# Editing a minibinder against a Weeksellaceae four-helix bundle protein

The target, a four-helix bundle protein from Weeksellaceae: MCHDAVCLMIELAKIPVYRVIFRLHIYIDRVVNAYPKKYYHTIGQRIIKTNLAVVETLYSIATSQGKPQQKHFKRMTRKIDQLKLYMRLSFECRLLKVKQMTCIFREITNIEKQLYLWQQSQKLC

The starting design, an 85-residue minibinder: NRRRKLRALLRQSEAVGKALSEAESDGSLSSETVESLIDIYAEVAERHIENPLGPLSESELAAIVSNNGADEDEFAALLAAVAQQ

Predicted starting complex, target first:
Amino acid sequence: MCHDAVCLMIELAKIPVYRVIFRLHIYIDRVVNAYPKKYYHTIGQRIIKTNLAVVETLYSIATSQGKPQQKHFKRMTRKIDQLKLYMRLSFECRLLKVKQMTCIFREITNIEKQLYLWQQSQKLC
Amino acid sequence: NRRRKLRALLRQSEAVGKALSEAESDGSLSSETVESLIDIYAEVAERHIENPLGPLSESELAAIVSNNGADEDEFAALLAAVAQQ
């Protein structure tokens, strides 16, 4: 338990995109914590779960190689797409302001670019 | 119609975020400039939600850029975001 958590922190710190993913994770968590109670317990819980899954999938990418690693990259794409969906729904429900949406998609675009380049580099090795 | 305008603004905010990230990545804009443009865009765009005029036009985006001392690269990034709607 404690050993596994320490290993996760150490391995994530070695990944260049980790800082962007972790910063986005904290930002989204703060944003969701401000949702009205009605939404916090519904779409908010889905966002919290997906937000954590992105970090967990990053660790799976970092600790694997070959075909298993490529499967984790695909899972990451799916989790990020789910997160985008929840942000769009949150905006339509007036849970997000324009600034929050714009900032979130700026960071997601950065993350997707870095993940794409990382995935391609792993295919060549 | 209010919902249709909100969805159009959703698409615009998403596209602006993407365009600014790309300009940041290729070195056309600094992170500080990107953050400033997001603040200015968001302030003006939020007023459009309250006054149901819809997404910002190209001329309104150009005014944001010009009025805040942004250059042609910053203007190009905002126009690219609008064009992707």
């Amino acid at each position: 338990m404690c050993h596994d958590a320490v290993c996760l922190m150490i391995e994530l710190a070695k990944i260049p995109v980790y800082r962007v993913i972790f910063r986005l994770h904290i930002y989204i968590d703060r944003v969701v914590n401000a949702y009205p109670k009605k939404y916090y317990h519904t779409i908010g819980q889905r966002i919290i779960k997906t937000n954590l899954a992105v970090v967990e999938t990053l660790y799976s990418i970092a600790t694997s190689q070959g075909k298993p690693q490529q499967k984790h990259f695909k899972r990451m794409t799916r989790k990020i797409d789910q997160l985008k969906l929840y942000m769009r729904l949150s905006f339509e429900c007036r849970l997000l302001k324009v600034k929050q949406m714009t900032c979130i998609f700026r960071e997601i675009t950065n993350i997707e670019k870095q993940l794409y380049l990382w995935q391609q580099s792993q295919k060549l090795c | 119609n209010r919902r249709r305008k909100l969805r159009a603004l959703l698409r615009q905010s998403e596209a602006v975020g993407k365009a600014l990230s790309e300009a940041e990545s290729d070195g056309s804009l600094s992170s500080e400039t990107v953050e400033s443009l997001i603040d200015i865009y968001a302030e003006v765009a939020e007023r459009h939600i309250e006054n149901p005029l819809g997404p910002l036009s190209e001329s309104e985006l150009a005014a944001i850029v010009s009025n805040n001392g942004a250059d042609e690269d910053e203007f190009a990034a905002l126009l690219a975001a609008v064009a992707q709607q």

The site is a mostly helical stretch of the target from Arg88 to Lys113. It combines hydrophobic side chains (Phe91, Val98, Met101, Phe105) with many basic ones, including Arg88, Lys99 and Arg106. The binder faces it with helices 1 and 2. All structures and binding outcomes here are computed, not measured.

Each candidate is made from, and compared with, the working design, meaning the best one so far. Residues numbered 88 or higher always belong to the target.

## Ser13 to Ile, Glu22 to Phe

Is the candidate with Ser13 to Ile and Glu22 to Phe worth pursuing? Yes, it is predicted to bind better, and it becomes the working design.

On helix 1, the small, polar Ser13 reaches only the target's Met101, whereas isoleucine also meets Phe91, Val98 and Thr102. Glu22 only grazes Thr109, while phenylalanine rests against both Thr109 and Lys113. The binder's Ser21 also gains hydrogen bonds to Asn110 and Lys113. Burying more nonpolar surface probably helps, though neither edit can be credited alone.

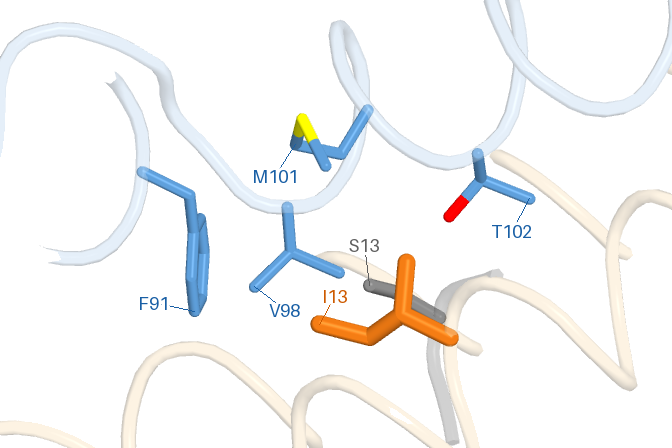
Ser13 to Ile among target Phe91, Val98, Met101 and Thr102, with the old side chain gray, the new one orange and the target's residues blue. These views use one predicted model apiece and draw its polar contacts as dashes; the text goes by what most predictions agree on, which may be fewer bonds.

## Arg7 to Asn, Glu14 to Gln, Gly17 to Ile, Phe22 to His

Is combining Arg7 to Asn, Glu14 to Gln, Gly17 to Ile and Phe22 to His an upgrade or a downgrade? A steep downgrade in predicted binding.

No reliable complex emerges, so only the old contacts offer clues. Neutral amides cannot keep the salt bridges from Arg7 to the target's Glu92 and from Glu14 to its Arg88. Isoleucine may crowd Thr102, Phe105 and Arg106, which Gly17 just brushes, and histidine offers Thr109 and Lys113 a more polar ring.

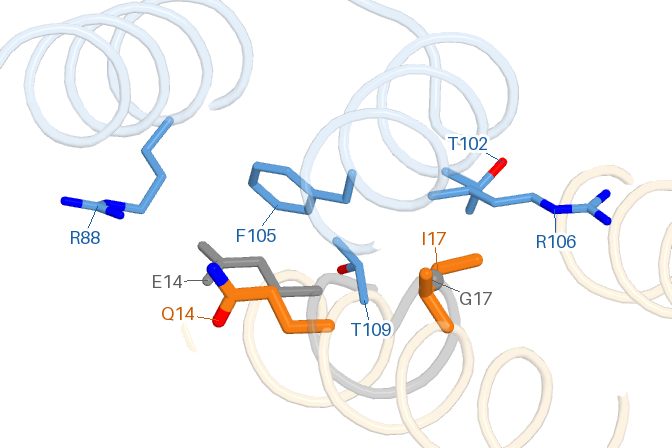
Gly17 to Ile and Glu14 to Gln, with target Arg88, Thr102, Phe105, Arg106 and Thr109.

## Leu10 to Tyr, Glu14 to Phe

How do Leu10 to Tyr and Glu14 to Phe alter the interaction? The modelled interaction is greatly diminished.

In the working design, Leu10 lies against the target's Arg88 and Phe91, and Glu14 pairs with Arg88 while touching Phe105. The candidate cannot be placed with confidence, but two aromatic rings a turn apart may be too bulky here, and phenylalanine cannot supply the lost charge.

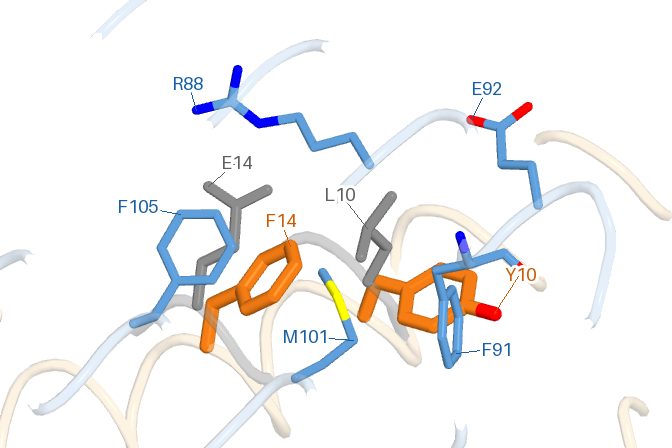
Leu10 to Tyr and Glu14 to Phe, overlaid on the earlier pose near target Arg88, Phe91 and Phe105.

## Ile40 to Gly

Is the Ile40 to Gly candidate worth pursuing for binding? Yes, it is expected to bind better, and the edit is carried forward.

Neither residue at this helix 2 position makes steady contact with the target. Elsewhere, the binder's Arg7 adds packing against Glu92, but the contacts do not really explain the gain.

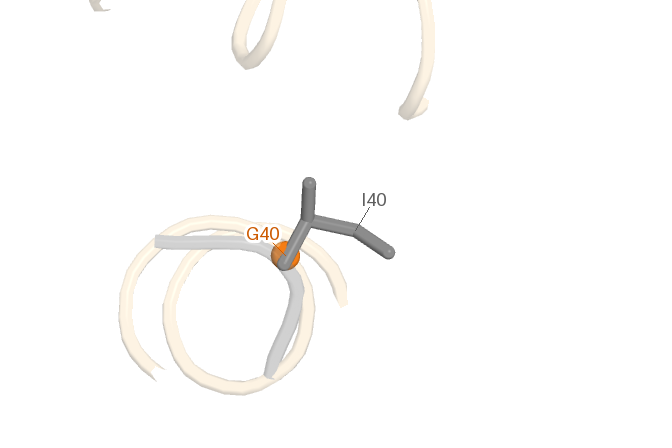
Ile40 to Gly, with no target residue near enough to draw.

## Leu6 to Asn, Ile13 to Leu, Val16 to Ala, Ile49 to Met

Are Leu6 to Asn, Ile13 to Leu, Val16 to Ala and Ile49 to Met together an upgrade or a downgrade? A large downgrade in computed binding.

Leu6 sits against the target's Phe91, which the polar asparagine hardly reaches. Leucine at 13 keeps Phe91 and Met101 but loses Val98 and Thr102, and Ala16 gives up a faint touch on Thr102. Met49 meets Phe91 and Arg94 as isoleucine does. Thinner hydrophobic packing along helix 1 is the likely cost.

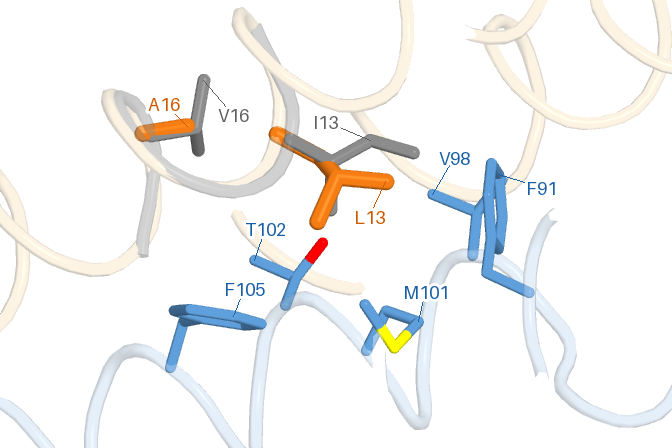
Ile13 to Leu and Val16 to Ala, with target Phe91, Val98, Met101, Thr102 and Phe105.

## Glu14 to Asp, Glu24 to Asn, Glu35 to Pro, Glu46 to Leu

What do Glu14 to Asp, Glu24 to Asn, Glu35 to Pro and Glu46 to Leu do to the interaction? They are predicted to weaken it sharply.

Glu24 and Glu35 both form salt bridges with the target's Arg106, Glu14 pairs with Arg88, and Glu46 hydrogen-bonds to the backbone of Val98. The new contacts are uncertain. Removing acids opposite a basic surface probably hurts, the shorter aspartate may miss Arg88, and proline may distort helix 2.

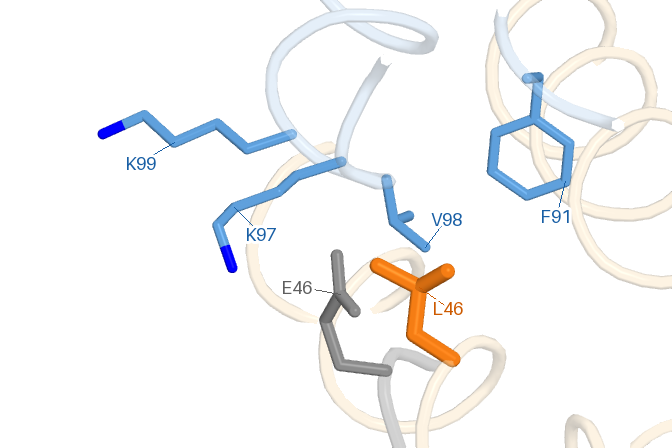
Glu46 to Leu, overlaid on the earlier pose beside target Phe91, Lys97, Val98 and Lys99.

## Pro52 to Gly, Pro55 to Glu, Glu74 to Phe, Val82 to Ile

Is a candidate carrying Pro52 to Gly, Pro55 to Glu, Glu74 to Phe and Val82 to Ile worth pursuing? Yes, predicted binding improves, and all four edits join the working design.

Positions 52 and 55 lie in a loop, and 74 and 82 in helix 4. None contacts the target steadily before or after, and the only interface change is that the binder's Ile49 leaves Arg94. An effect on the binder's own fold is possible, but the contacts give no explanation.

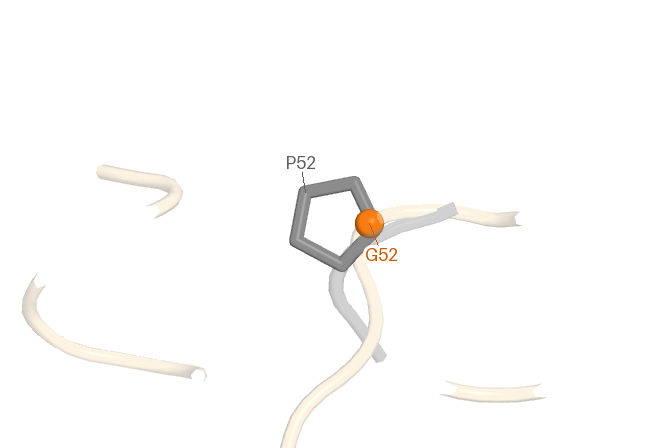
Pro52 to Gly, with no target residue within drawing range.

## Glu46 to Asp, Ile49 to Leu

Is pairing Glu46 to Asp with Ile49 to Leu an upgrade or a downgrade? Neither; it is a sideways move in predicted binding, and the working design stands.

Aspartate loses contact with the target's Lys97 but keeps the hydrogen bond to the Val98 backbone. Leucine retains Phe91 and adds Arg94, while the binder's Arg7 loses its packing against Glu92. These conservative edits seem to preserve the chemistry that matters.

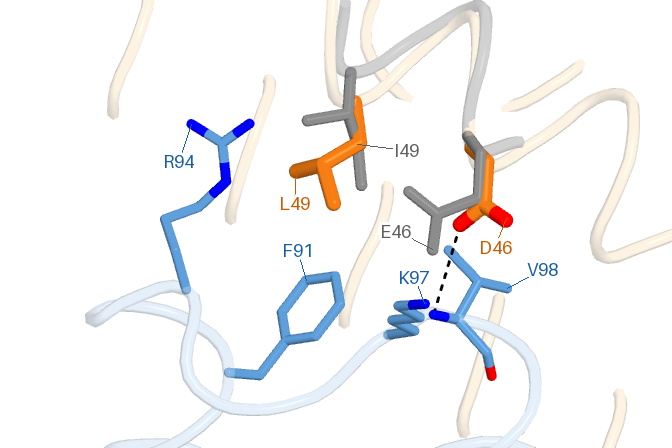
Glu46 to Asp and Ile49 to Leu, with target Phe91, Arg94, Lys97 and Val98.

## Leu10 to Pro, Ile13 to Lys, Val34 to Ile, Ile38 to Leu

How do Leu10 to Pro, Ile13 to Lys, Val34 to Ile and Ile38 to Leu change the interaction? It is computed to be far weaker.

The candidate has no dependable placement. Proline may break helix 1 where Leu10 meets the target's Arg88 and Phe91, and lysine would bring a charge into the hydrophobic patch around Ile13. The edits to Val34, which touches Arg106, and Ile38, which touches Lys99, Thr102 and Cys103, look milder but may contribute.

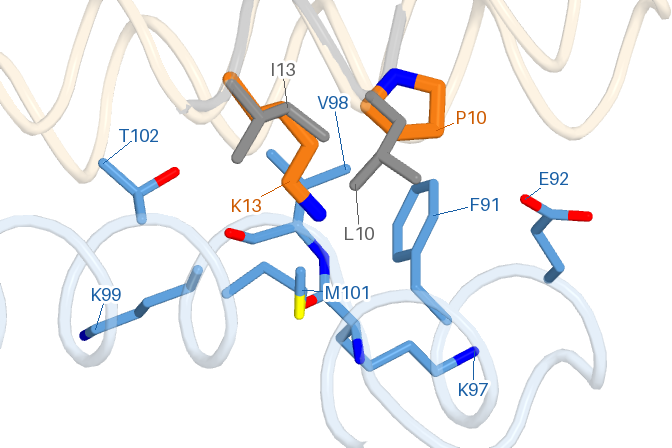
Ile13 to Lys and Leu10 to Pro, overlaid on the earlier pose near target Phe91, Val98, Met101 and Thr102.

## Asp39 to Thr

Is Asp39 to Thr worth pursuing for binding? No, the candidate is predicted to bind far worse.

Asp39, on helix 2, forms a salt bridge with the target's Lys99, and this edit alone leaves the complex uncertain. That suggests an important charge pair, although threonine's branched side chain also suits helices poorly.

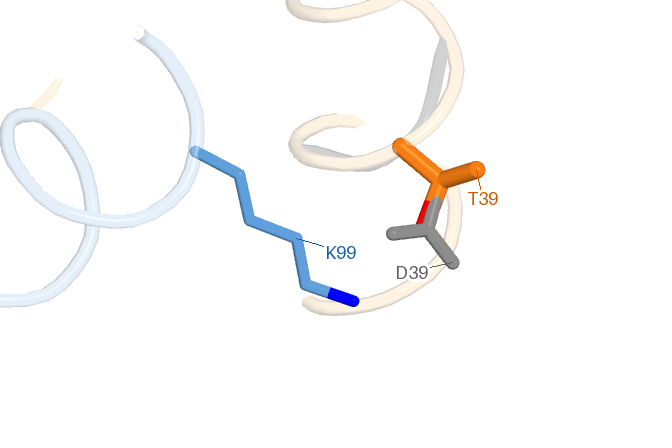
Asp39 to Thr, overlaid on the earlier pose beside target Lys99.

## Ser21 to Ala, Ser25 to Phe, Arg47 to Gly, Asn51 to Glu

Do Ser21 to Ala, Ser25 to Phe, Arg47 to Gly and Asn51 to Glu make an upgrade or a downgrade? Neither; expected binding is about the same, so they are not kept.

Ala21 still touches the target's Arg106 and Thr109 but loses the hydrogen bonds to Asn110 and Lys113. Phe25 trades a hydrogen bond to Lys113 for packing against Lys113 and Leu117. Positions 47 and 51 make no lasting contact either way. The added packing may offset the lost polar bonds.

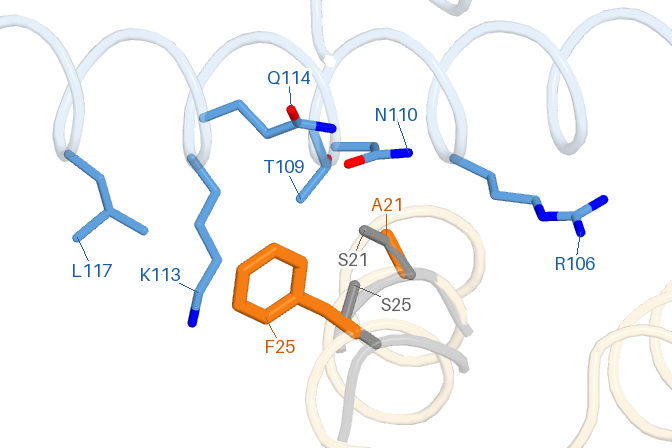
Ser21 to Ala and Ser25 to Phe, with target Arg106, Thr109, Asn110, Lys113 and Leu117.

## Leu6 to Ile

How does Leu6 to Ile alter the interaction? It leaves the modelled interaction essentially unaltered, and Leu6 stays.

Both isomers lie against the target's Phe91 and Glu92, so this position appears to tolerate either branching pattern.

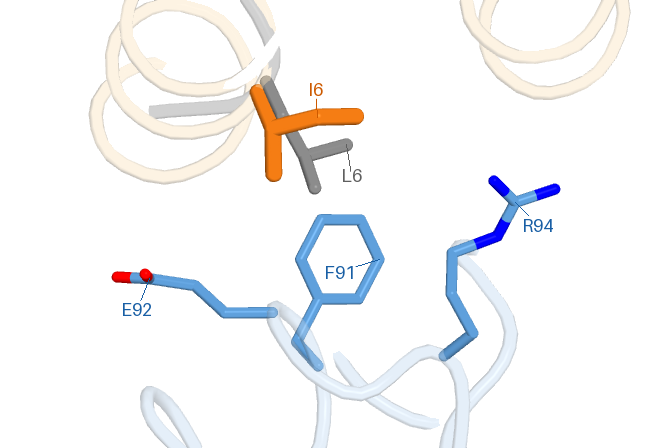
Leu6 to Ile, with target Phe91, Glu92 and Arg94.

## Asp39 to Asn, Ala42 to Leu, Glu46 to Arg, Ile49 to Gln

Is the candidate with Asp39 to Asn, Ala42 to Leu, Glu46 to Arg and Ile49 to Gln worth pursuing? No, its predicted binding is much worse.

Without a trustworthy structure, the reasons are inferred. Asparagine removes the charge facing the target's Lys99, and arginine puts a positive one near Lys97. Leucine may overfill the space Ala42 occupies against Val98 and Lys99, while glutamine makes a neighbor of Phe91 polar.

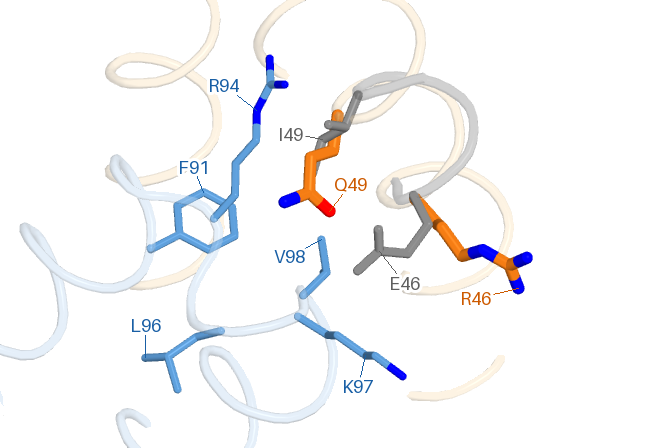
Ile49 to Gln and Glu46 to Arg, with target Phe91, Arg94, Leu96, Lys97 and Val98.

## Ala45 to Leu

For binding, is Ala45 to Leu an upgrade or a downgrade? Neither; the prediction hardly moves, and Ala45 stays.

Both side chains touch the target's Val98, so the extra bulk finds no new partner. The binder's Ile49 loses Phe91, and its Arg7 loses both packing and salt bridge with Glu92, which hints that those contacts are dispensable.

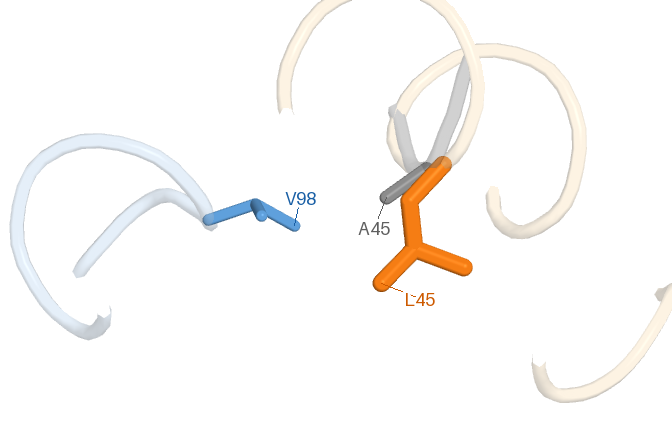
Ala45 to Leu, beside target Val98.

## Arg7 to Asn, Ala42 to Trp

How do Arg7 to Asn and Ala42 to Trp affect the interaction? The predicted interaction is severely diminished.

The binder's position becomes uncertain. Ala42 sits against the target's Val98 and Lys99, probably with no room for tryptophan. Asparagine also forfeits the salt bridge to Glu92, but the previous candidate tolerates that loss, so crowding is the likelier, though unproven, cause.

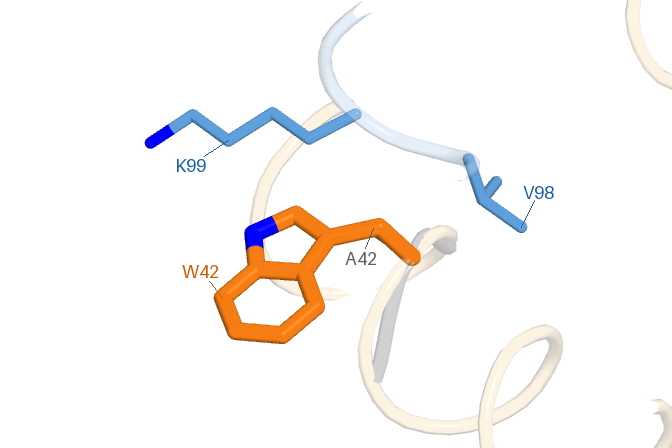
Ala42 to Trp, with target Val98 and Lys99.

## Glu14 to Val, Lys18 to Arg, Ala45 to Val, Glu46 to Gln

Are Glu14 to Val, Lys18 to Arg, Ala45 to Val and Glu46 to Gln worth pursuing together? No, computed binding is far worse.

Val14 keeps the target's Phe105 but loses Arg88. Gln46 loses Lys97 and the backbone hydrogen bond, and only skims Val98. Arg18 merely brushes Thr109 and Glu112, and Val45 still meets Val98. Elsewhere, packing against Glu92 passes from Arg7 to Leu10, and Ile49 leaves Phe91. The two lost acids are the most plausible cause.

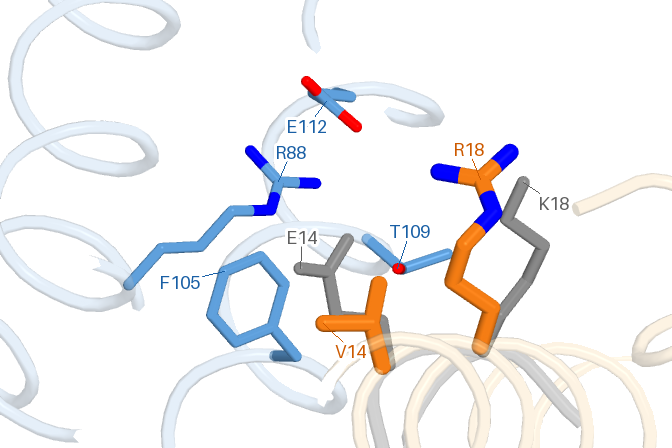
Glu14 to Val and Lys18 to Arg, with target Arg88, Phe105, Thr109 and Glu112.

## The resulting design and what the target wants

The best design overall: NRRRKLRALLRQIEAVGKALSFAESDGSLSSETVESLIDGYAEVAERHIENGLGELSESELAAIVSNNGADEDFFAALLAAIAQQ

It carries Ser13 to Ile, Glu22 to Phe, Ile40 to Gly, Pro52 to Gly, Pro55 to Glu, Glu74 to Phe and Val82 to Ile. It is predicted to bind far better than the start, with a confidently modelled interface.

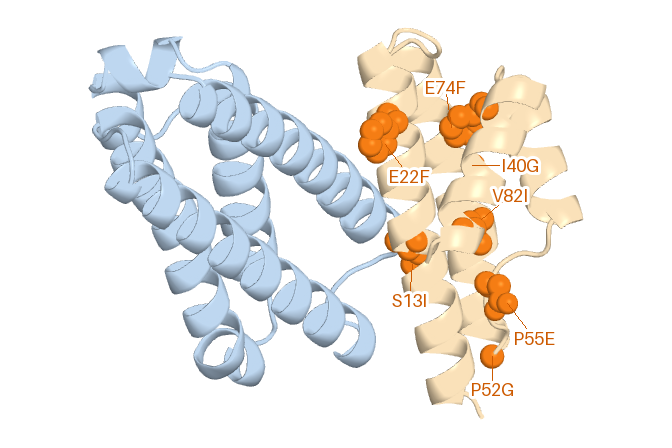
The final complex, with the target pale blue, the binder pale orange and side chains that differ from the start as orange spheres.

The predictions favor aliphatic side chains around the target's Phe91, Val98 and Met101: isoleucine at binder position 13, leucine at 10, and either at 6 and 49. They also favor acids along this basic site. Asp39, facing Lys99, has the most direct support. Evidence from combined edits points to Glu14 for Arg88, Glu24 and Glu35 for Arg106, and glutamate or aspartate at 46 for the Val98 backbone.

Phe22 appears to suit the target's Thr109 and Lys113. Binder position 42 seems best kept small, while 45 accepts leucine, and 21 and 25 can jointly trade hydrogen bonds for packing. Candidates that remove the interface acids, put proline in a contacting helix, make the hydrophobic contacts polar or add bulk at 10, 17 or 42 all fare poorly in prediction, though mostly with several edits at once. Edits away from the interface can also improve predicted binding, for reasons the contacts do not reveal.